The binder covers a mostly helical surface of a bacterial isochorismatase. A loop bearing an aspartate runs through the site, with a serine and an arginine just beyond it and hydrophobic side chains on either flank. The binder is an antibody Fv, numbered sequentially along each chain.

Target: MERTRLTPDRIRADVAEVLGVAPGDVADDVPVIDQGMDSIRLMTLVERWRAEGADIDLMDLAEQPTVARWLTLLAR

Starting design: VH: QVQLVQSGAEVKKPGSSVKVSCEASGVTLINADFSWVRQAPGQGLEWMGGIIPVFGRTNYAQKFQGRVTITADGLTSTVYMELSRLRSEDTAVYFCARQGSYDNPPSYYLDIWGQGTMVTVSA VL: DIQMTQSPSSLSASVGDRVTITCRASQSVRNFLNWYQQKPGKAPSLLIFSASSLHSGVPSRFSGSGSGTDFTLTISSLQPEDFATYYCQQGSGNISTFGQGTKVEIK

Computed backbone of the complex, before any changes:
């Protein structure tokens, strides 16, 4: 399944939103847990991105715990 | 609905350890975060620490760092808090609580609480 | 850890009174400030989250305001069931802290 609707800018904006920071404050190469991510915020992203057609689940994101890795995962 | 049921009251001697359990129903542990909060008799609430099971991450208040250990067992849907080197000042009711997020933006609030476990430390 | 200071530590009030409780954080917690009510022998219950949002089922006489370091809980017309202890709690970041509590007593 194609995931073209989730651009890098959109993914960073969504991450920034659940963390309560500006998009420019999201560090792509820092583990998201060290930026304030938790189970509830992660599930919010999973549900949002699944509603937009992403074929991912909670563990797909948790096992690759940086935005840089998520950008690669969600491009497929 | 999510429900948290804690283990029963404990009487402990100074210098020992206590391990309190908190069994969660209606939630998969990896999908939820938990905190432990204590309250000494006649005193206020004191946040001890929390666990984020999906990331295997625990965080502890500075006061308890080195004495408290929080763990989770996904097979039994149970969160544990162990406090070591007990003193009389550790006499308190210990609560487990789930972090809630019903709205956006998310915030760290505690929406579901266990019934509390009295731990008495006396010689 | 971020310190939370509540004021006053206790107060006496009558049914119908307007009650105001304040909470100050040692550094900014933005709007990640929650309020809880606790009655004797019970676990706390959530009243206000994110500084000003009422939790489901909480009466509209309760309101929260503030951001950054200074926050206020207001009870517009105190009812008999509101005699309790109230706590603020900051939830910014991975370490949480409670204020020391404010006991609201019948005069």
């Amino acid at each position: 399944m194609e995931r073209t609707r989730l651009t890098p800018d959109r993914i960073r904006a969504d991450v920034a939103e659940v963390l309560g920071v500006a998009p420019g404050d999201v560090a792509d190469d820092v583990p998201v847990i060290d930026q304030g991510m938790d189970s509830i915020r992660l599930m919010t992203l999973v549900e949002r991105w699944r509603a937009e057609g992403a074929d991912i689940d909670l563990m797909d994101l948790a096992e690759q715990p940086t935005v840089a890795r998520w950008l690669t995962l969600l491009a497929r | 609905q999510v429900q948290l049921v804690q283990s029963g009251a404990e009487v402990k001697k100074p210098g020992s350890s206590v391990k309190v359990s908190c069994e969660a129903s209606g939630v998969t542990l990896i999908n939820a975060d938990f905190s432990w909060v204590r309250q000494a008799p006649g005193q206020g609430l004191e946040w001890m620490g929390g666990i984020i099971p999906v990331f295997g991450r625990t965080n502890y208040a500075q006061k308890f760092q080195g004495r408290v250990t929080i763990t989770a067992d996904g097979l039994t849907s149970t969160v544990y808090m162990e406090l070591s080197r007990l003193r009389s000042e550790d006499t308190a009711v210990y609560f487990c609580a789930r972090q809630g997020s019903y709205d956006n933006p998310p915030s760290y609030y505690l929406d579901i609480w266990g019934q509390g476990t009295m731990v008495t430390v006396s010689a | 850890d971020i310190q939370m200071t509540q004021s006053p530590s206790s107060l006496s009030a009558s049914v119908g009174d307007r009650v105001t409780i304040t909470c100050r954080a040692s550094q900014s917690v933005r709007n990640f400030l929650n309020w809880y009510q606790q009655k004797p022998g019970k676990a706390p219950s959530l009243l206000i989250f994110s500084a000003s949002s009422l939790h489901s089922g909480v009466p509209s006489r309760f309101s929260g305001s503030g951001s950054g370091t200074d926050f206020t809980l207001t009870i517009s017309s105190l009812q008999p069931e509101d005699f309790a202890t109230y706590y603020c709690q900051q939830g910014s970041g991975n370490i949480s802290t409670f204020g020391q509590g404010t006991k609201v007593e019948i005069k």

All structures and outcomes here are computed predictions, and actual binding may differ.

At the start, heavy-chain Ile52, Val54 and Phe55 cover the patch around target Ile33 and Leu42. Heavy-chain Asp33 hydrogen-bonds to target Ser39, while the third heavy-chain loop reaches target Asp38 and Arg41. Each variant is built on and compared with the incumbent, the best design so far.

## Variant 1: heavy-chain 104 and 108

Mutating heavy-chain asparagine 104 to glycine and tyrosine 108 to arginine has a negative predicted effect. Glycine loses the hydrogen bond to target Glu17. Arginine trades hydrogen bonds with target Gly36, Asp38 and Arg41 for a salt bridge to Asp38, but brings positive charge near Arg41. Either mutation could be responsible.

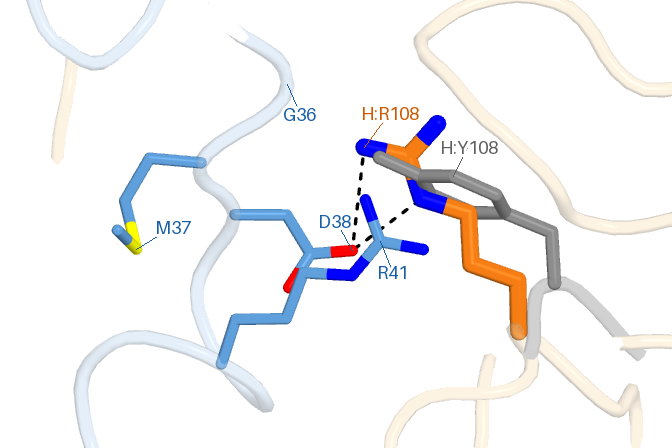
Heavy-chain tyrosine 108 (gray) to arginine (orange), with target Gly36, Asp38 and Arg41 (blue). Each close-up shows one of several predicted models, with close polar atoms joined by dashes; a bond that most other predictions lack is treated as absent in the text.

## Variant 2: heavy-chain 99 and 108

With heavy-chain glutamine 99 to alanine and tyrosine 108 to serine, the modelled interface is about as good, and the incumbent stays. Alanine gives up a hydrogen bond to target Asp38, but serine still bonds to target Asp38 and Arg41. A small hydroxyl side chain may therefore suffice here.

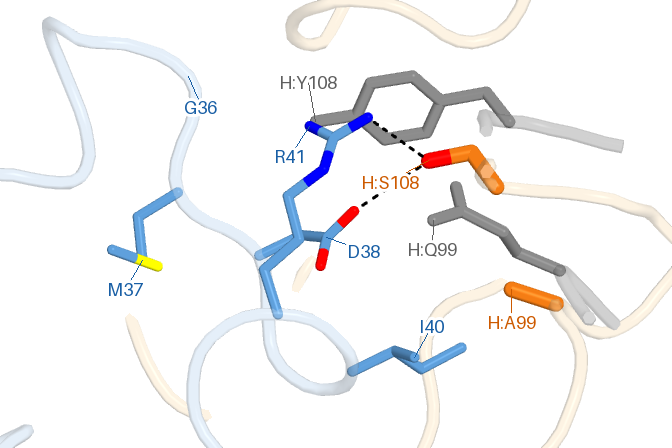
Heavy-chain glutamine 99 to alanine and tyrosine 108 to serine, near target Asp38, Ile40 and Arg41.

## Variant 3: heavy-chain 31 and 102

Changing heavy-chain asparagine 31 to lysine and tyrosine 102 to valine is expected to give a stronger binder, and both are carried forward. Asparagine only grazes target Met43, whereas lysine rests against it, plausibly through its long hydrocarbon stem. Neither residue at 102 makes a steady contact, so any contribution there is unexplained.

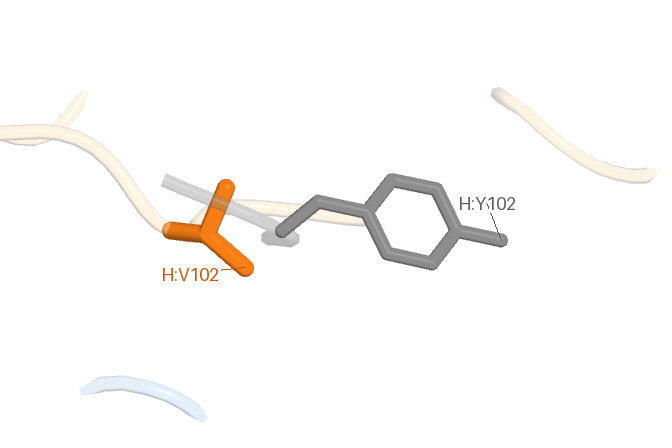
Heavy-chain tyrosine 102 to valine, with no target residue close enough to draw.

## Variant 4: heavy-chain 31, light-chain 30

The predicted effect of heavy-chain lysine 31 to histidine with light-chain arginine 30 to leucine is neutral, and neither is kept. Histidine preserves the contact with target Met43. Leucine drops the hydrogen bond to the backbone of target Gly20, suggesting that this bond is dispensable.

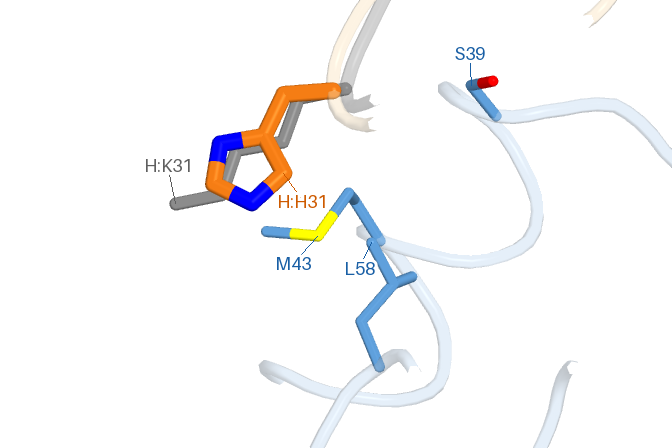
Heavy-chain lysine 31 to histidine, beside target Ser39, Met43 and Leu58.

## Variant 5: heavy-chain 33, light-chain 94

With heavy-chain aspartate 33 to arginine and light-chain asparagine 94 to tryptophan, the Fv is far less likely to bind, by the model. It cannot be placed reliably, so its contacts are unknown. A long arginine may disrupt the aspartate's hydrogen bonds to target Ser39, or tryptophan may crowd target Ile33.

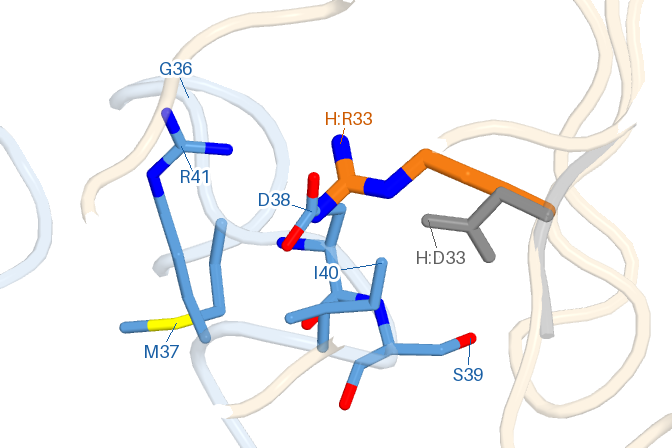
Heavy-chain aspartate 33 to arginine, overlaid on the incumbent's pose near target Asp38 and Ser39.

## Variant 6: heavy-chain 54, 57 and 104

After heavy-chain valine 54 to glutamate, arginine 57 to serine and asparagine 104 to tyrosine, the modelled interface deteriorates sharply. No dependable binding geometry emerges. Glutamate would put a charge against target Leu42 and Leu58, and serine cannot keep the salt bridge to target Asp34. Tyrosine may also disturb the hydrogen bond to target Glu17.

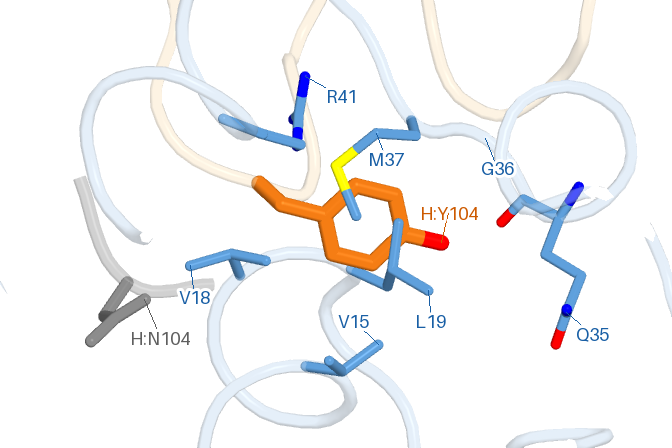
Heavy-chain asparagine 104 to tyrosine, overlaid on the incumbent's pose near target Val18, Leu19 and Arg41.

## Variant 7: heavy-chain 101, light-chain 30

The variant with heavy-chain serine 101 to asparagine and light-chain arginine 30 to glutamate is expected to be a weaker binder. Asparagine stays against target Ile40 but loses the hydrogen bond to target Arg41, while glutamate releases target Gly20. Variant 4 tolerates the latter loss, which points toward position 101 or the new negative charge.

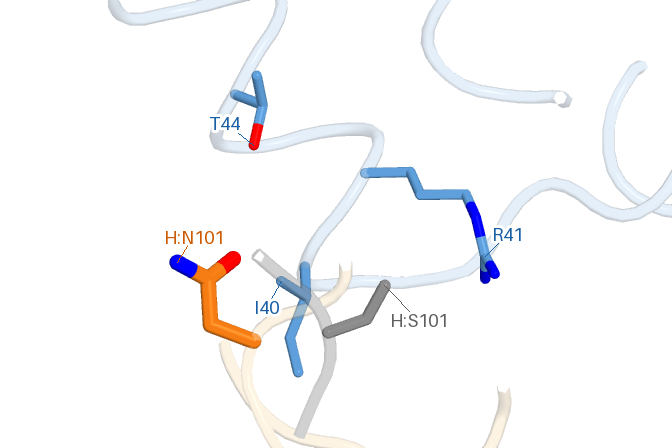
Heavy-chain serine 101 to asparagine, with target Ile40, Arg41 and Thr44.

## Variant 8: heavy-chain 53 and 105

For heavy-chain proline 53 to serine with proline 105 to asparagine, the predicted effect is negative. Neither position makes much contact before or after. Elsewhere, heavy-chain Val54 gains a backbone hydrogen bond to target Ser39, but contacts with target Arg41 and Gly20 are lost. The rigid prolines may help shape their loops.

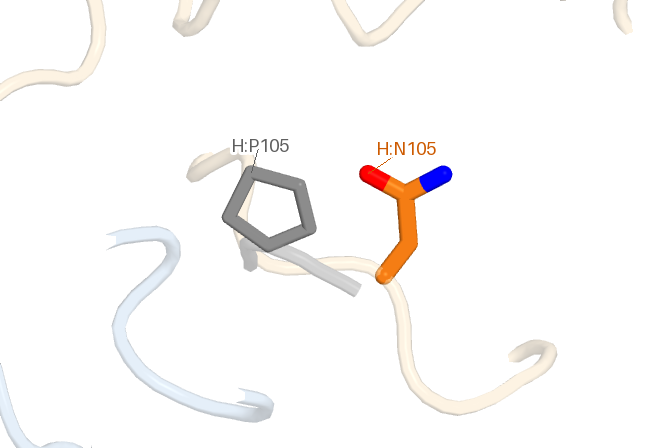
Heavy-chain proline 105 to asparagine, with the incumbent overlaid on the new pose and no target residue in range.

## Variant 9: heavy-chain 31 and 101

Heavy-chain lysine 31 to leucine and serine 101 to phenylalanine make binding much less likely, by the model, and leave the pose uncertain. Phenylalanine cannot reproduce serine's side-chain hydrogen bonding and may be too large beside target Ile40 and Arg41. The effect of leucine near target Met43 cannot be separated from this.

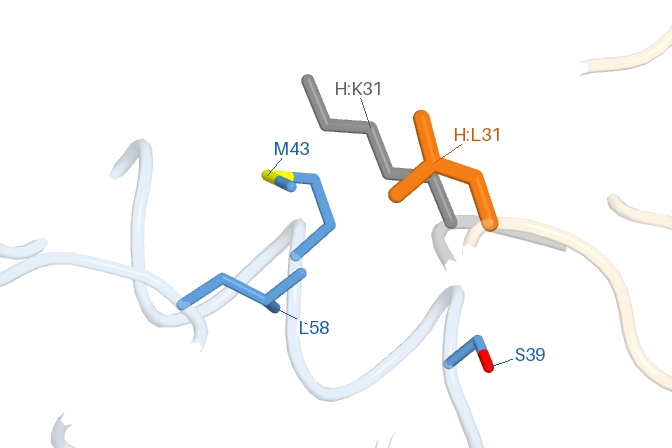
Heavy-chain lysine 31 to leucine, with target Ser39, Met43 and Leu58.

## Variant 10: heavy-chain 103 and 108, light-chain 93

With heavy-chain aspartate 103 to valine and tyrosine 108 to arginine, plus light-chain glycine 93 to phenylalanine, the modelled interface improves. All three enter the incumbent. Valine settles against target Val18 and Thr44, whose methyl groups suit it, where aspartate has no lasting contact. Arginine forms a salt bridge with target Asp38 and, unlike in variant 1, keeps the hydrogen bond to the target Gly36 backbone. It still lies near target Arg41, so its value probably depends on its surroundings. Phenylalanine makes no steady contact.

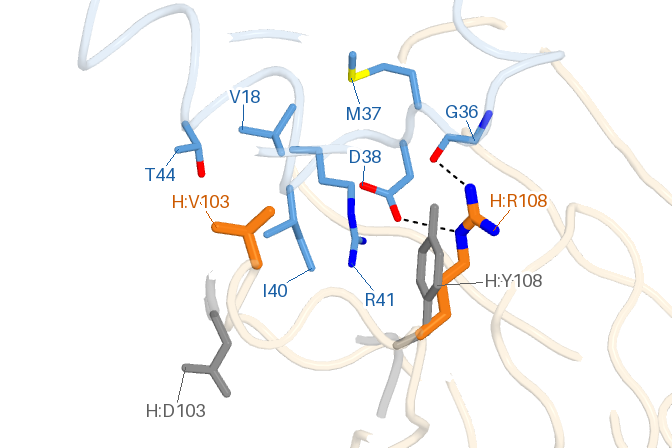
Heavy-chain aspartate 103 to valine and tyrosine 108 to arginine, with target Val18, Gly36, Asp38 and Thr44.

## Variant 11: heavy-chain 100, 104 and 106

Heavy-chain glycine 100 to glutamate, asparagine 104 to glycine and proline 106 to aspartate leave predicted binding essentially unchanged, and are not adopted. Glutamate gains contact with target Ile40, while the other two positions let go of target Glu17 and Gly20. Gains and losses may cancel.

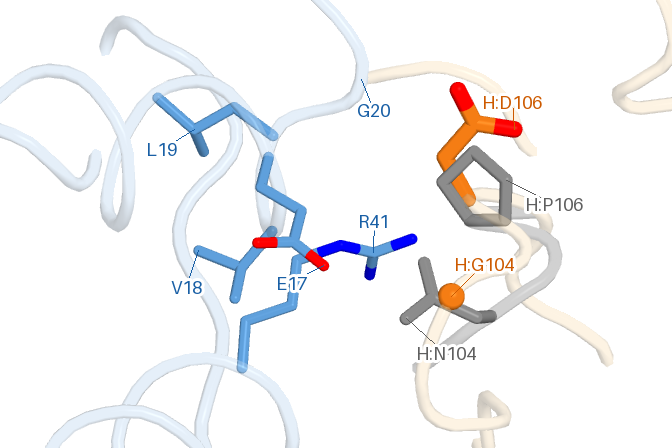
Heavy-chain asparagine 104 to glycine and proline 106 to aspartate, near target Glu17, Gly20 and Arg41.

## Variant 12: heavy-chain 52 and 100

Pairing heavy-chain isoleucine 52 to valine with glycine 100 to glutamate has a positive predicted effect, and this becomes the incumbent. Valine keeps the contacts with target Ile33 and Asp38, and glutamate only brushes target Ile40. The benefit may be indirect: heavy-chain Ser101 replaces Gln99 in bonding to target Asp38, and the heavy-chain Val102 backbone now bonds to target Arg41.

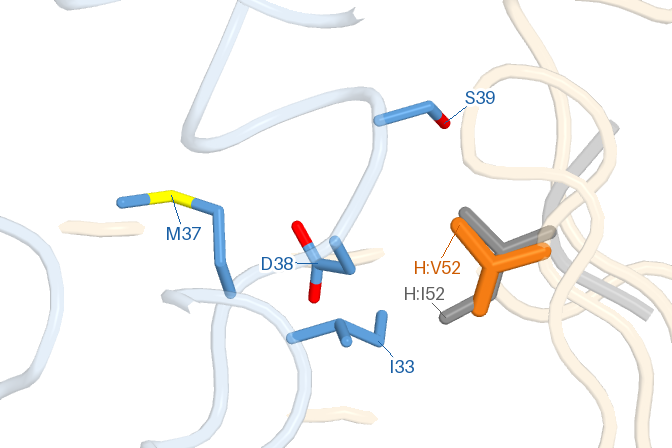
Heavy-chain isoleucine 52 to valine, beside target Ile33 and Asp38.

## Variant 13: heavy-chain 31 and 33

Carrying heavy-chain lysine 31 to phenylalanine and aspartate 33 to asparagine, the Fv is expected to be a far weaker binder. Its placement is unreliable. Both original residues hydrogen-bond to target Ser39, the lysine through its backbone, and that arrangement may be disturbed. Removing the like charge near target Asp38 does not rescue this pair.

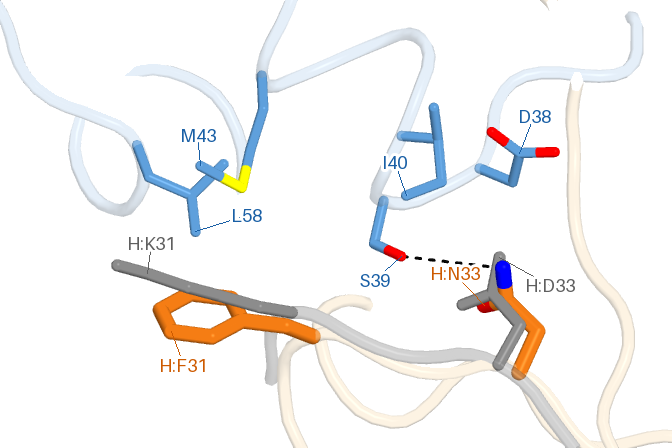
Heavy-chain lysine 31 to phenylalanine and aspartate 33 to asparagine, with target Asp38, Ser39 and Met43.

## Variant 14: heavy-chain 55 and 100

The predicted effect of heavy-chain phenylalanine 55 to glutamate and glutamate 100 to valine is strongly negative, with no trustworthy pose. In the incumbent, the ring nestles among target Val32, Ile33, Met37, Leu42, Ala62 and Pro65. A charge in this hydrophobic pocket is the likelier cause, since position 100 hardly meets the target.

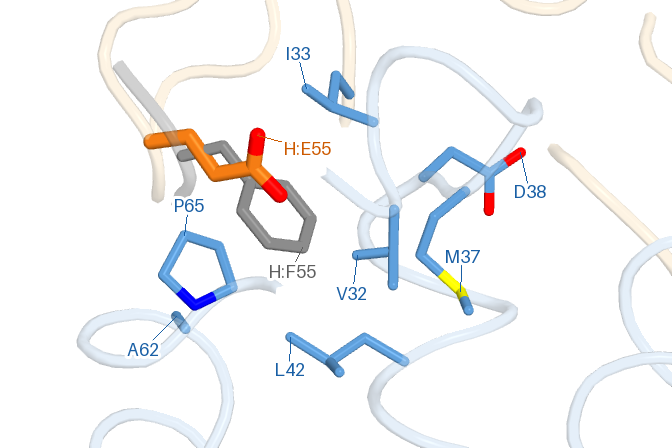
Heavy-chain phenylalanine 55 to glutamate, overlaid on the incumbent's pose among target Ile33, Met37 and Leu42.

## Variant 15: heavy-chain 33 and 99

With heavy-chain aspartate 33 to threonine and glutamine 99 to lysine, the modelled interface deteriorates greatly. Threonine loses both hydrogen bonds to target Ser39. Lysine reaches target Asp38 and heavy-chain Glu100 gains a salt bridge to target Arg41, but heavy-chain Ser101 and Val102 lose their hydrogen bonds. The new contacts apparently cannot replace that network.

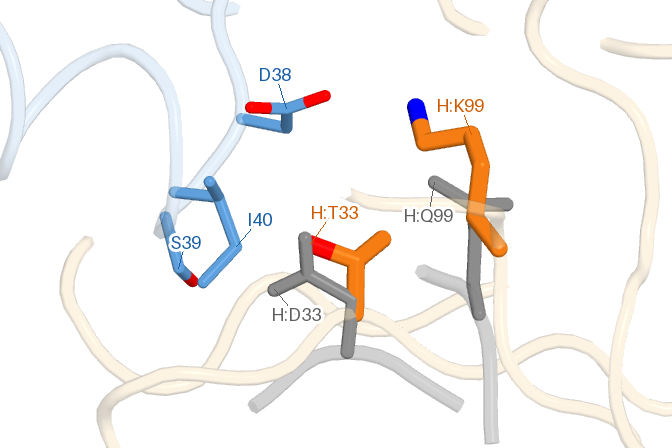
Heavy-chain aspartate 33 to threonine and glutamine 99 to lysine, near target Asp38, Ser39 and Ile40.

## Variant 16: heavy-chain 55 and 99

Heavy-chain phenylalanine 55 to isoleucine with glutamine 99 to aspartate is far less likely to bind, by the model. Isoleucine reaches only target Leu42 and Pro65, suggesting that the pocket needs size as well as hydrophobicity. Aspartate makes no stable contact and may also be repelled by target Asp38.

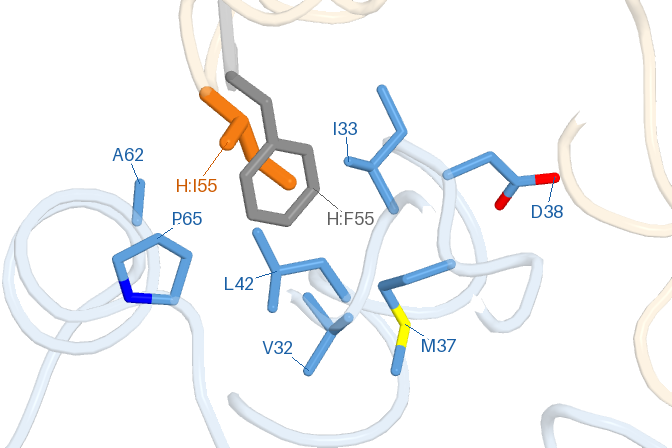
Heavy-chain phenylalanine 55 to isoleucine, among target Ile33, Met37, Leu42 and Pro65.

## Variant 17: heavy-chain 103 and 107

Mutating heavy-chain valine 103 to glutamine and serine 107 to glutamate is expected to yield a much weaker binder. Position 103 loses its packing against target Val18 and Thr44, and position 107 its backbone hydrogen bond to target Arg41. Both new residues merely skim that arginine, and glutamate forms no salt bridge.

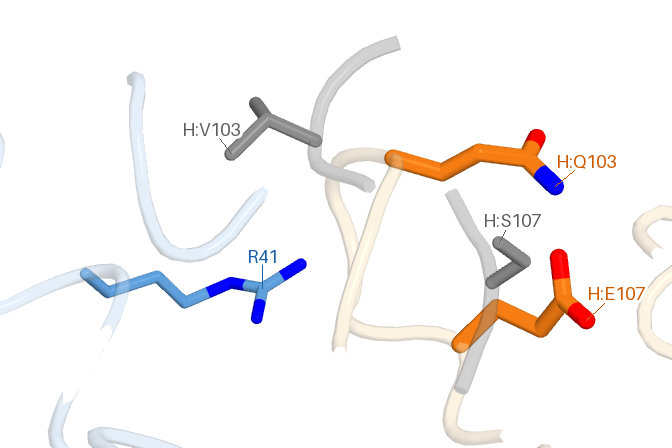
Heavy-chain valine 103 to glutamine and serine 107 to glutamate near target Arg41, with the incumbent overlaid on the new pose.

## Variant 18: heavy-chain 31 and 32

After heavy-chain lysine 31 to phenylalanine and alanine 32 to leucine, the modelled interface deteriorates severely. Phenylalanine lies against target Met43 and Leu58, but the backbone hydrogen bond to target Ser39 disappears, and leucine finds no steady partner. The added bulk may displace the loop.

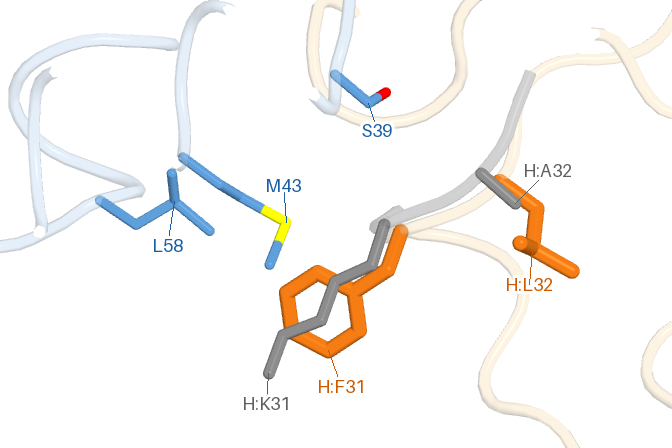
Heavy-chain lysine 31 to phenylalanine and alanine 32 to leucine, with target Ser39, Met43 and Leu58.

## The resulting design

Variant 12 is the best overall and is expected to be a far stronger binder than the start. It carries heavy-chain Lys31, Val52, Glu100, Val102, Val103 and Arg108, with light-chain Phe93.

Final design: VH: QVQLVQSGAEVKKPGSSVKVSCEASGVTLIKADFSWVRQAPGQGLEWMGGIVPVFGRTNYAQKFQGRVTITADGLTSTVYMELSRLRSEDTAVYFCARQESVVNPPSRYLDIWGQGTMVTVSA VL: DIQMTQSPSSLSASVGDRVTITCRASQSVRNFLNWYQQKPGKAPSLLIFSASSLHSGVPSRFSGSGSGTDFTLTISSLQPEDFATYYCQQGSFNISTFGQGTKVEIK

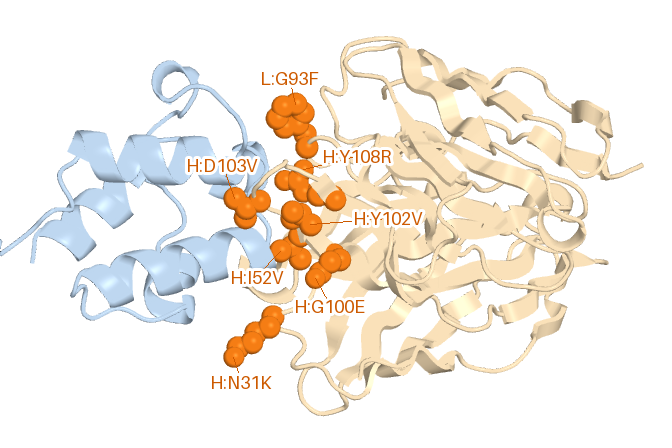
The final complex, with the target pale blue, the binder pale orange and mutated side chains as orange spheres.

The predictions favor an interface carried by the heavy chain, although every mutation comes with others, so individual roles are inferred. The target's hydrophobic surfaces appear to want an aromatic ring at heavy-chain 55 and compact nonpolar side chains at 52, 54 and 103. Lysine or histidine at heavy-chain 31 suits target Met43, and heavy-chain Arg57 pairs with target Asp34.

At the polar center, the predictions favor heavy-chain Asp33 for target Ser39. Target Asp38 and Arg41 are served by a small hydroxyl side chain at heavy-chain 101 and a hydrogen-bond donor at 108, backed by backbone bonds from 102 and 107. The heavy-chain changes to avoid are charge at 54 or 55, replacement of Asp33, bulk at 101, large hydrophobic residues at 31 and 32, and joint removal of Pro53 and Pro105.